# Shaping a nanobody against an ImmA/IrrE family metallo-endopeptidase

A site that mixes oily side chains with charged and polar ones poses a chemical problem: a binder has to cover the former without burying the latter unpartnered. Here a nanobody faces such a surface, formed mostly by helices and loops, on an ImmA/IrrE family metallo-endopeptidase from Sporolactobacillus.

Target sequence: MSSRIDQIVAAHIKRFKTNDPFKIAAANNIMVKFWTFSNNEVFGIYRYERRNRFVFINRNLPISQQIFTCGHEVFHALYHTRMNTLFLSKNTLYPVGRFEREASEYSTKLLLYGISKNSDMTKESVCKEYGIPYEMQQYM

Starting nanobody: EVQLVESGGGQVETGGSLRLSCQASGSTSSIFYMAWFRQRPGKEREFVATILSSVPQTTYGSSVKGRFTISRDNAKSTVYLQMNSLKPEDTAVYYCYARPGGGRSWGQGTQVTVSS

Predicted structure:
Amino acid sequence: MSSRIDQIVAAHIKRFKTNDPFKIAAANNIMVKFWTFSNNEVFGIYRYERRNRFVFINRNLPISQQIFTCGHEVFHALYHTRMNTLFLSKNTLYPVGRFEREASEYSTKLLLYGISKNSDMTKESVCKEYGIPYEMQQYM
Amino acid sequence: EVQLVESGGGQVETGGSLRLSCQASGSTSSIFYMAWFRQRPGKEREFVATILSSVPQTTYGSSVKGRFTISRDNAKSTVYLQMNSLKPEDTAVYYCYARPGGGRSWGQGTQVTVSS
Repeated sequence: MSSRIDQIVAAHIKRFKTNDPFKIAAANNIMVKFWTFSNNEVFGIYRYERRNRFVFINRNLPISQQIFTCGHEVFHALYHTRMNTLFLSKNTLYPVGRFEREASEYSTKLLLYGISKNSDMTKESVCKEYGIPYEMQQYM
Repeated sequence: EVQLVESGGGQVETGGSLRLSCQASGSTSSIFYMAWFRQRPGKEREFVATILSSVPQTTYGSSVKGRFTISRDNAKSTVYLQMNSLKPEDTAVYYCYARPGGGRSWGQGTQVTVSS
């Protein structure tokens, strides 16, 4: 029953011995920077420039959302390498494309890897606590 | 799993300083960030400061910014909260918090009392 993203998450946990997206970025020579965006709806940006992979994270986000954004952008760096992407808090300009869905699904499953499902917390409460966007509940 | 032990609480006069420590044990390499929260008498638990484990990123609550400093020693799996210019309003139980990759952990808390 595992999706492709589930298999990737499991493989990354096994390979890198962590589900910390900042450590995964470092292990893959992905440059992570914290930046102030003029639009506070921007969570982060992934850019491929001169053979370097850059992740820019909005430094004004709560720390849990900074972590989520890192996981999202690291997936772009690893699996959508040549794409330049913009991650928004309200991703409603068009229906969410496959690439943005995959990146957010990866980050969600990475951050929740190994969490017991016997919690009395709602999916909404888990998302709030772990910095996961509300619409990602469907991948939980 | 991660266990957290706070220390360094106590009584101090207004304007004084204290340094809290929180030592983590167990699966400490899995910790994404550590934080301090506090619960003042009659109030809900509130955020004080946080520090990421893997990158030099810190965040402070507005009521403590400029007076409190969070730092870490990764070799000792320990975070510190240096509290300067203490006010009676800082009287609270201070809790250490850790977010490991698969959950969360709270310490039992340490009392800080700031006398007028």

Every structure and ranking here comes from prediction, with no affinity measured. Each candidate is made from the running best and compared with it, beginning with the starting nanobody. CDR1, CDR2 and CDR3 are the nanobody's binding loops.

## Candidate 1

Swapping phenylalanine 32 to leucine in CDR1 and glutamine 57 to leucine in CDR2 ranks far lower. Originally, Phe32 lies against the target's Asn19, Asp20, Ile67 and Leu111, while Gln57 meets target Phe34. The variant cannot be placed reliably, so its contacts are unknown and neither swap can be blamed alone. Both are dropped.

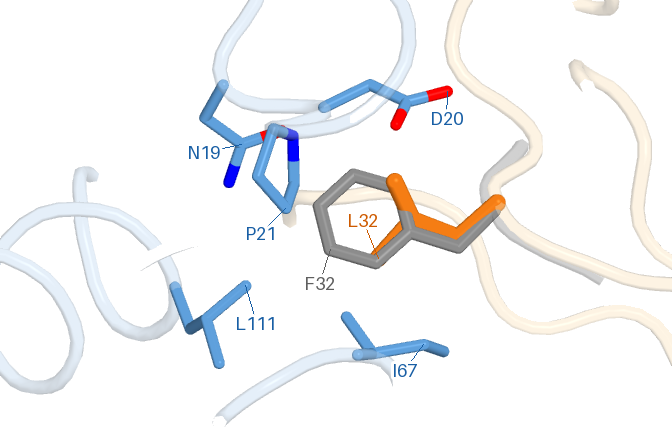
Phenylalanine 32 (gray) to leucine (orange), with target Asn19, Asp20, Pro21, Ile67 and Leu111 in blue. Only one of the repeated predictions is pictured each time, with dashes for its possible hydrogen bonds; the description keeps to bonds found in a majority of the models.

## Candidate 2

Changing arginine 104 to glycine in CDR3 leaves the ranking about level. Arg104 forms a salt bridge with the target's Glu129, which glycine only grazes. That charge pair appears dispensable in the starting design, or glycine's flexibility may offset its loss. Arginine stays.

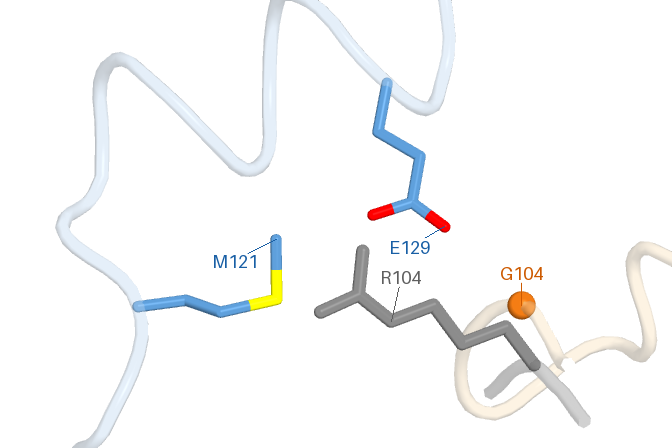
Arginine 104 to glycine, with target Met121 and Glu129.

## Candidate 3

With threonine 50 to serine and serine 54 to glycine, both in CDR2, the nanobody is predicted to bind worse. Ser50 still reaches the target's Ile63, but Gly54 gives up serine's hydrogen bond to target Asp20 and its contact with Lys23. Binder Arg104 also loses its snug fit against target Glu129. The missing hydrogen bond is a plausible cause, though the swaps are not separated. Neither is kept.

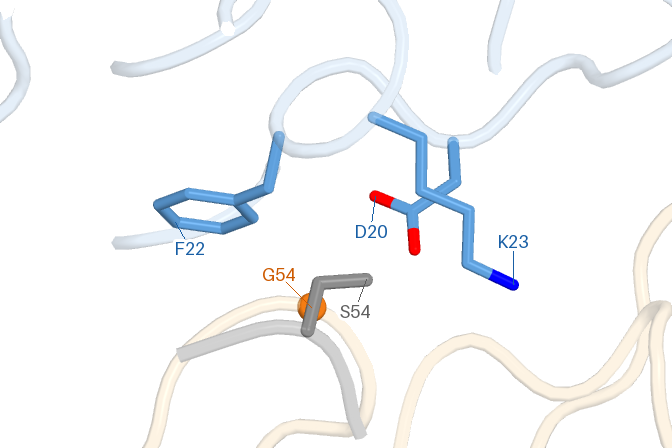
Serine 54 to glycine, with target Asp20, Phe22 and Lys23.

## Candidate 4

Pairing leucine 52 to glycine with serine 54 to isoleucine in CDR2 ranks far lower. In the running best, Leu52 covers the target's hydrophobic Phe22, Ile63 and Ile67, and Ser54 bonds to its Asp20. The variant has no trustworthy pose. Stripping away a hydrophobic side chain and putting an oily one beside an aspartate could each be costly, and both swaps are discarded.

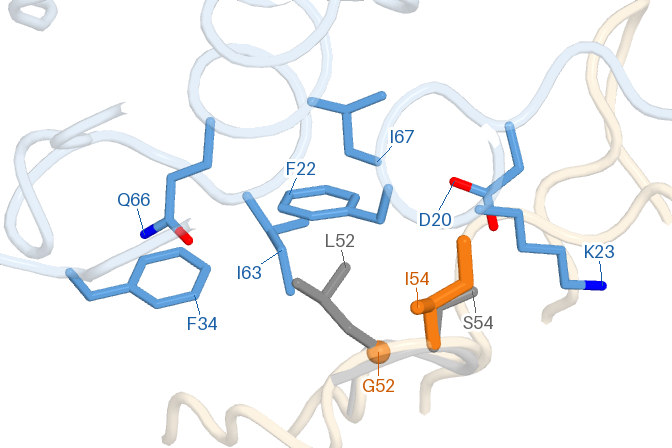
Leucine 52 to glycine and serine 54 to isoleucine, overlaid on the earlier pose, near target Asp20, Phe22, Lys23, Ile63 and Ile67.

## Candidate 5

Serine 29 to threonine in CDR1, together with glycine 101 to leucine in CDR3, is predicted to bind far better. Position 29 only brushes the target's Lys23 before and after. Gly101 scarcely reaches target Asn19, whereas leucine settles against both Asn19 and Ile13.

Elsewhere, binder Gly102 gains a backbone-to-backbone hydrogen bond with target Tyr113, while Gln57 picks up target Ile63 and Arg104 picks up target Tyr130. Leucine covering unused surface is the likelier explanation, although neither swap is tested alone. Both enter the running best.

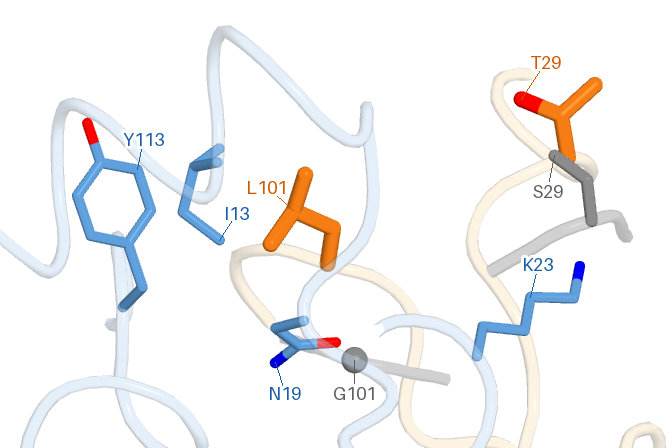
Glycine 101 to leucine and serine 29 to threonine, with target Ile13, Asn19, Lys23 and Tyr113.

## Candidate 6

The CDR3 swap of arginine 104 to histidine ranks far lower. Arginine now spans the target's Met121, Glu129 and Tyr130. Histidine, shorter and mostly uncharged, hydrogen-bonds to Glu129 but loses the salt bridge and the other partners. Contacts also shift at binder Phe32 and Gln57. Since glycine is tolerated in the starting design, arginine may matter more in the altered loop, or histidine may itself fit poorly. Arg104 remains.

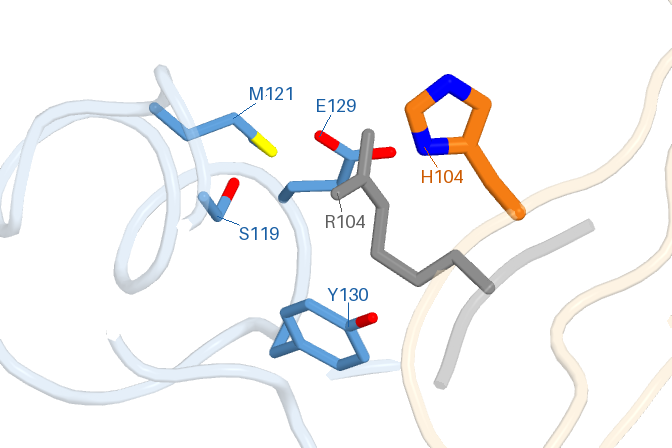
Arginine 104 to histidine, with target Ser119, Met121, Glu129 and Tyr130.

## Candidate 7

Taking glutamine 57 to tyrosine in CDR2 ranks higher. Both side chains touch the target's Phe34 and Ile63 and hydrogen-bond to its Gln66, but tyrosine also rests against Gln66. The ring probably adds contact surface while preserving a polar partner.

Binder Phe47 and Tyr97 now reach target Ile63 and Glu129 respectively, while Leu52 loses target Ile67 and Val55 loses target Phe34. Tyr57 is carried forward.

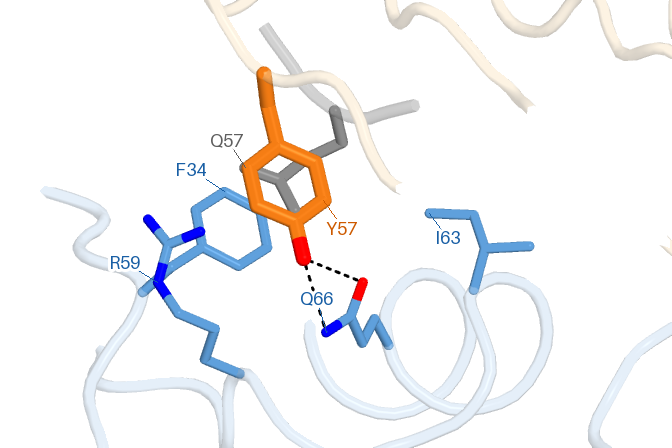
Glutamine 57 to tyrosine, with target Phe34, Arg59, Ile63 and Gln66.

## Candidate 8

Tyrosine 33 to arginine in CDR1 makes little difference to predicted binding. Tyrosine leans on the target's Ile63 and Ile67, while arginine keeps Ile63 and adds a hydrogen bond to target Ser64. Binder Arg99 loses its bond to the backbone of target Glu129. The gains and losses may cancel, and the running best is unchanged.

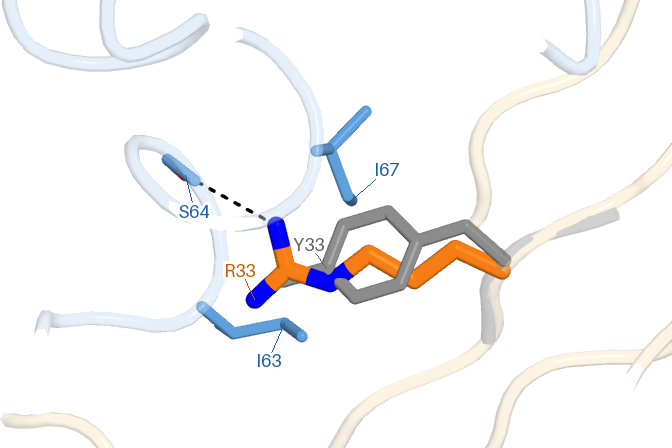
Tyrosine 33 to arginine, with target Ile63, Ser64 and Ile67.

## Candidate 9

Combining phenylalanine 32 to tyrosine in CDR1 with tyrosine 57 to leucine in CDR2 ranks lower. Tyr32 keeps the target's Asn19 and Asp20 but loses its Pro21 and Ile67. Leu57 retains target Phe34 and Ile63, yet has no polar group for Gln66. Binder Tyr33 and Phe47 also leave target Ile63. Losing the Gln66 bond could explain the decline, but either swap may contribute. Neither is adopted.

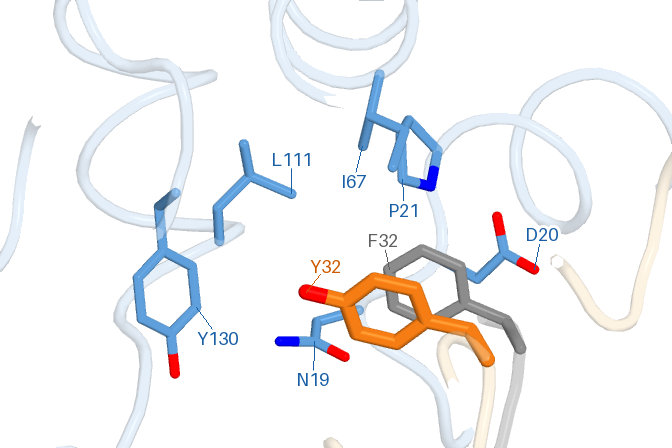
Phenylalanine 32 to tyrosine, with target Asn19, Asp20, Pro21 and Ile67.

## Candidate 10

After glycine 102 to serine in CDR3, the design is predicted to bind far worse. Glycine skims the target's Tyr113, Gly114 and Ile115, and serine skims only the last two. Binder Tyr97 and Arg99 lose interactions with target Glu129, although new contacts appear elsewhere. Such light local contacts explain little. Glycine may permit a backbone shape or close approach that serine hinders, and it stays.

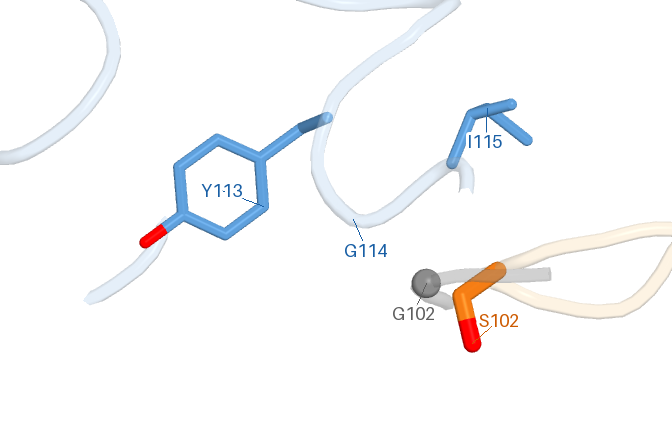
Glycine 102 to serine, with target Tyr113, Gly114 and Ile115.

## Candidate 11

A CDR3 carrying glycine 103 to isoleucine and arginine 104 to glutamate ranks far lower. Beforehand, Gly103 lies lightly against the target's Ile115 and Tyr130, and Arg104 pairs with its Glu129. No dependable pose emerges afterward. Glutamate could repel Glu129 and branched isoleucine could strain the loop, but their effects cannot be separated. Both are set aside.

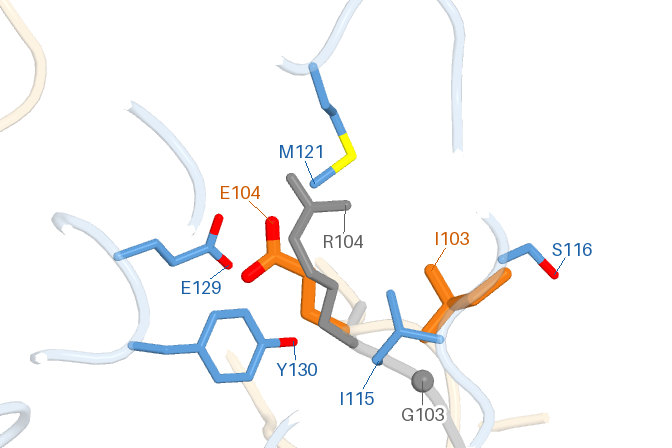
Glycine 103 to isoleucine and arginine 104 to glutamate, overlaid on the earlier pose, near target Ile115, Met121, Glu129 and Tyr130.

## Candidate 12

With tyrosine 33 to proline in CDR1, the ranking holds roughly steady. Proline keeps the target's Ile67 but gives up Ile63, and binder Arg99 again loses its bond to the backbone of target Glu129. The aromatic ring at position 33 seems to add little on balance. The swap is not retained.

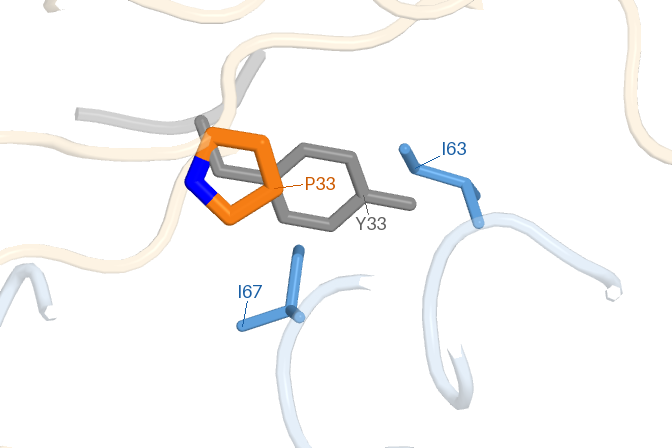
Tyrosine 33 to proline, with target Ile63 and Ile67.

## Candidate 13

Making both phenylalanine 32 to tyrosine and tyrosine 33 to arginine in CDR1 ranks higher. Tyr32 holds the target's Asp20 and Ile67 while releasing Asn19 and Pro21. Arg33 keeps target Ile67 and trades Ile63 for a hydrogen bond to Ser64, to which binder Arg99 now bonds too.

Arg33 alone is neutral in candidate 8, so Tyr32 makes the difference in its presence. The pair may cooperate around target Ser64, though Tyr32 by itself is untested. Both join the running best.

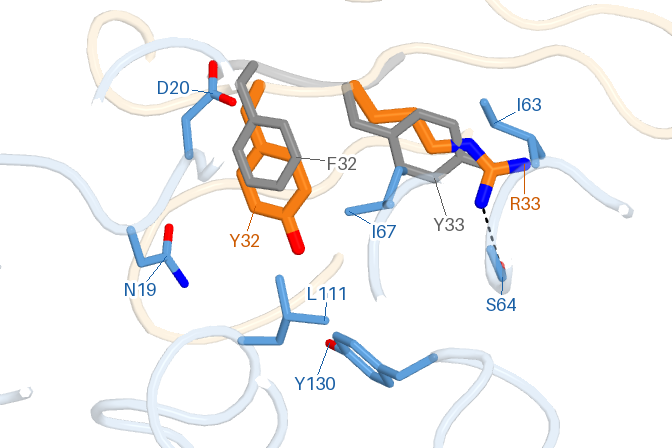
Phenylalanine 32 to tyrosine and tyrosine 33 to arginine, with target Asn19, Asp20, Ile63, Ser64 and Ile67.

## Candidate 14

Arginine 104 to aspartate in CDR3 is predicted to bind far worse. Arginine touches the target's Met121 and forms a salt bridge with its Glu129. Aspartate instead brings a negative charge close to that glutamate. Repulsion probably outweighs its new hydrogen bond to target Tyr130, a penalty that uncharged glycine does not face. Arginine is kept.

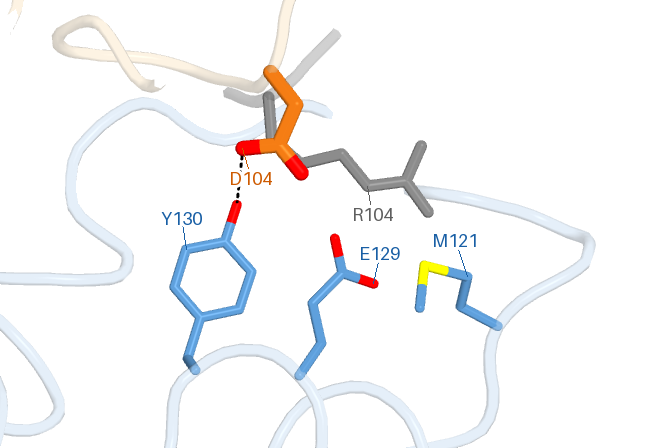
Arginine 104 to aspartate, with target Met121, Glu129 and Tyr130.

## Candidate 15

Swapping proline 100 to phenylalanine in CDR3 ranks higher. Proline has no consistent target contact, and phenylalanine merely grazes the target's Asn19. Meanwhile, binder Phe47 loses target Ile63 and Arg104 loses target Met121. The contacts do not explain the gain, though lifting proline's backbone constraint might help the loop settle. Phe100 is carried forward.

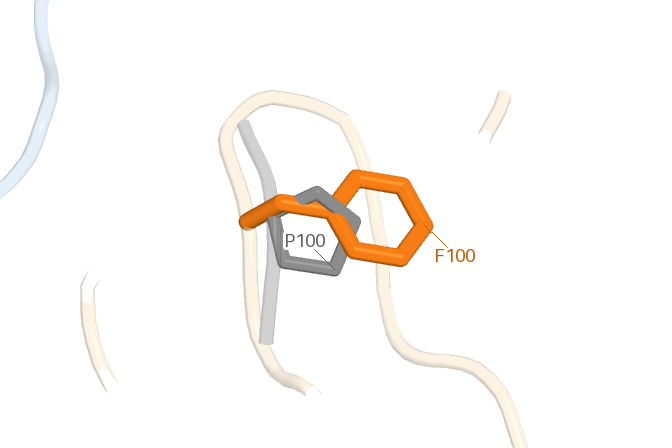
Proline 100 to phenylalanine, with no target residue near enough to draw.

## Candidate 16

Tyrosine 57 to histidine in CDR2 ranks about the same. Histidine preserves the contact with the target's Phe34 and the hydrogen bond to its Gln66, but loses Ile63. Binder Val55 regains target Phe34. A smaller ring capable of hydrogen bonding apparently serves as well, and without an improvement Tyr57 stays.

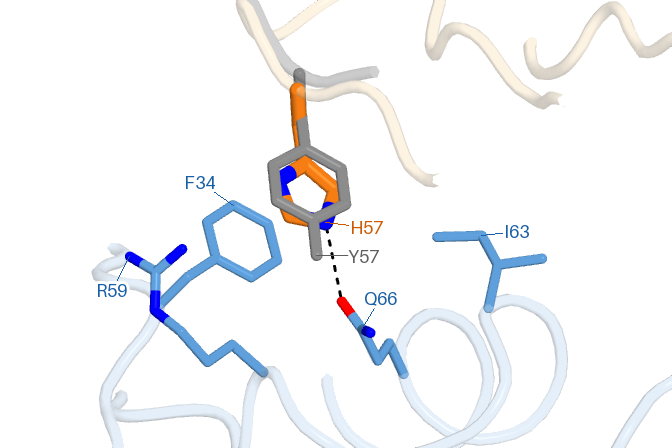
Tyrosine 57 to histidine, with target Phe34, Arg59, Ile63 and Gln66.

## Candidate 17

Changing arginine 99 to lysine in CDR3 leaves predicted binding essentially unchanged. Both hydrogen-bond to the target's Ser64 and lie against its Tyr130. Lysine also contacts target Glu129 and bonds to its backbone, while binder Arg104 loses Tyr130. Either long, positive side chain seems to suit this position, and Arg99 remains.

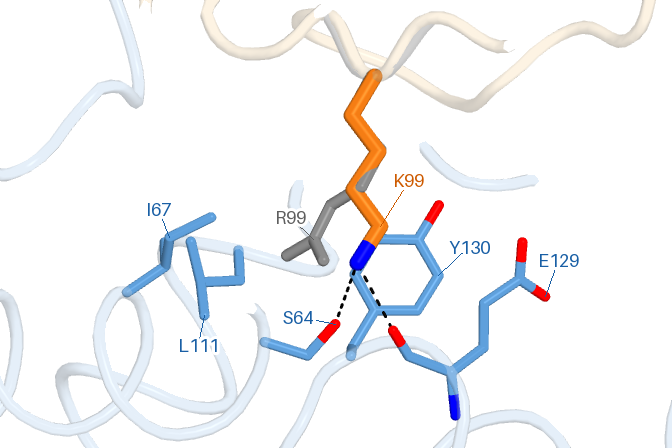
Arginine 99 to lysine, with target Ser64, Ile67, Leu111, Glu129 and Tyr130.

## The resulting design

Candidate 15 is the overall best: EVQLVESGGGQVETGGSLRLSCQASGSTTSIYRMAWFRQRPGKEREFVATILSSVPYTTYGSSVKGRFTISRDNAKSTVYLQMNSLKPEDTAVYYCYARFLGGRSWGQGTQVTVSS

It carries Thr29, Tyr32, Arg33, Tyr57, Phe100 and Leu101, ranks far higher than the starting nanobody, and has a confidently predicted interface.

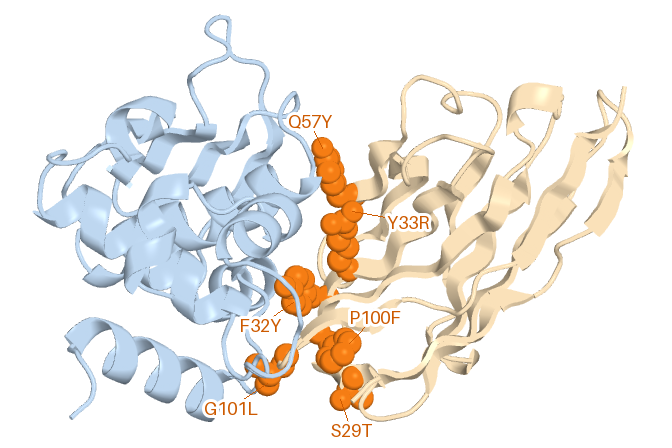
The final complex, with the target pale blue, the binder pale orange and side chains that differ from the start as orange spheres.

## What this target wants

The predictions favor hydrophobic cover with polar partners alongside. In CDR2, Thr50, Leu52 and Val55 together cover the target's Phe22, Ile63 and Ile67, while Ser54 bonds to its Asp20. Position 57 does best with a hydrogen-bonding ring, tyrosine or histidine, that meets target Phe34 and Gln66. In CDR1, Tyr32 and Arg33 are favored as a pair, engaging target Asp20, Ser64 and Ile67.

In CDR3, the favored pattern is arginine or lysine at 99 for target Ser64 and Tyr130, and phenylalanine over proline at 100, for unclear reasons. Hydrophobic Leu101, introduced together with Thr29, covers target Ile13, Asn19 and Tyr113, and Gly102 bonds to the backbone of that tyrosine. Tyr97 and Arg104 engage target Glu129.

The predictions disfavor aspartate or histidine at 104 and even a side chain as small as serine at 102. Paired swaps give less specific warnings against leucine at 32 or 57, glycine at 52, losing the hydroxyl at 54, and combining isoleucine at 103 with glutamate at 104.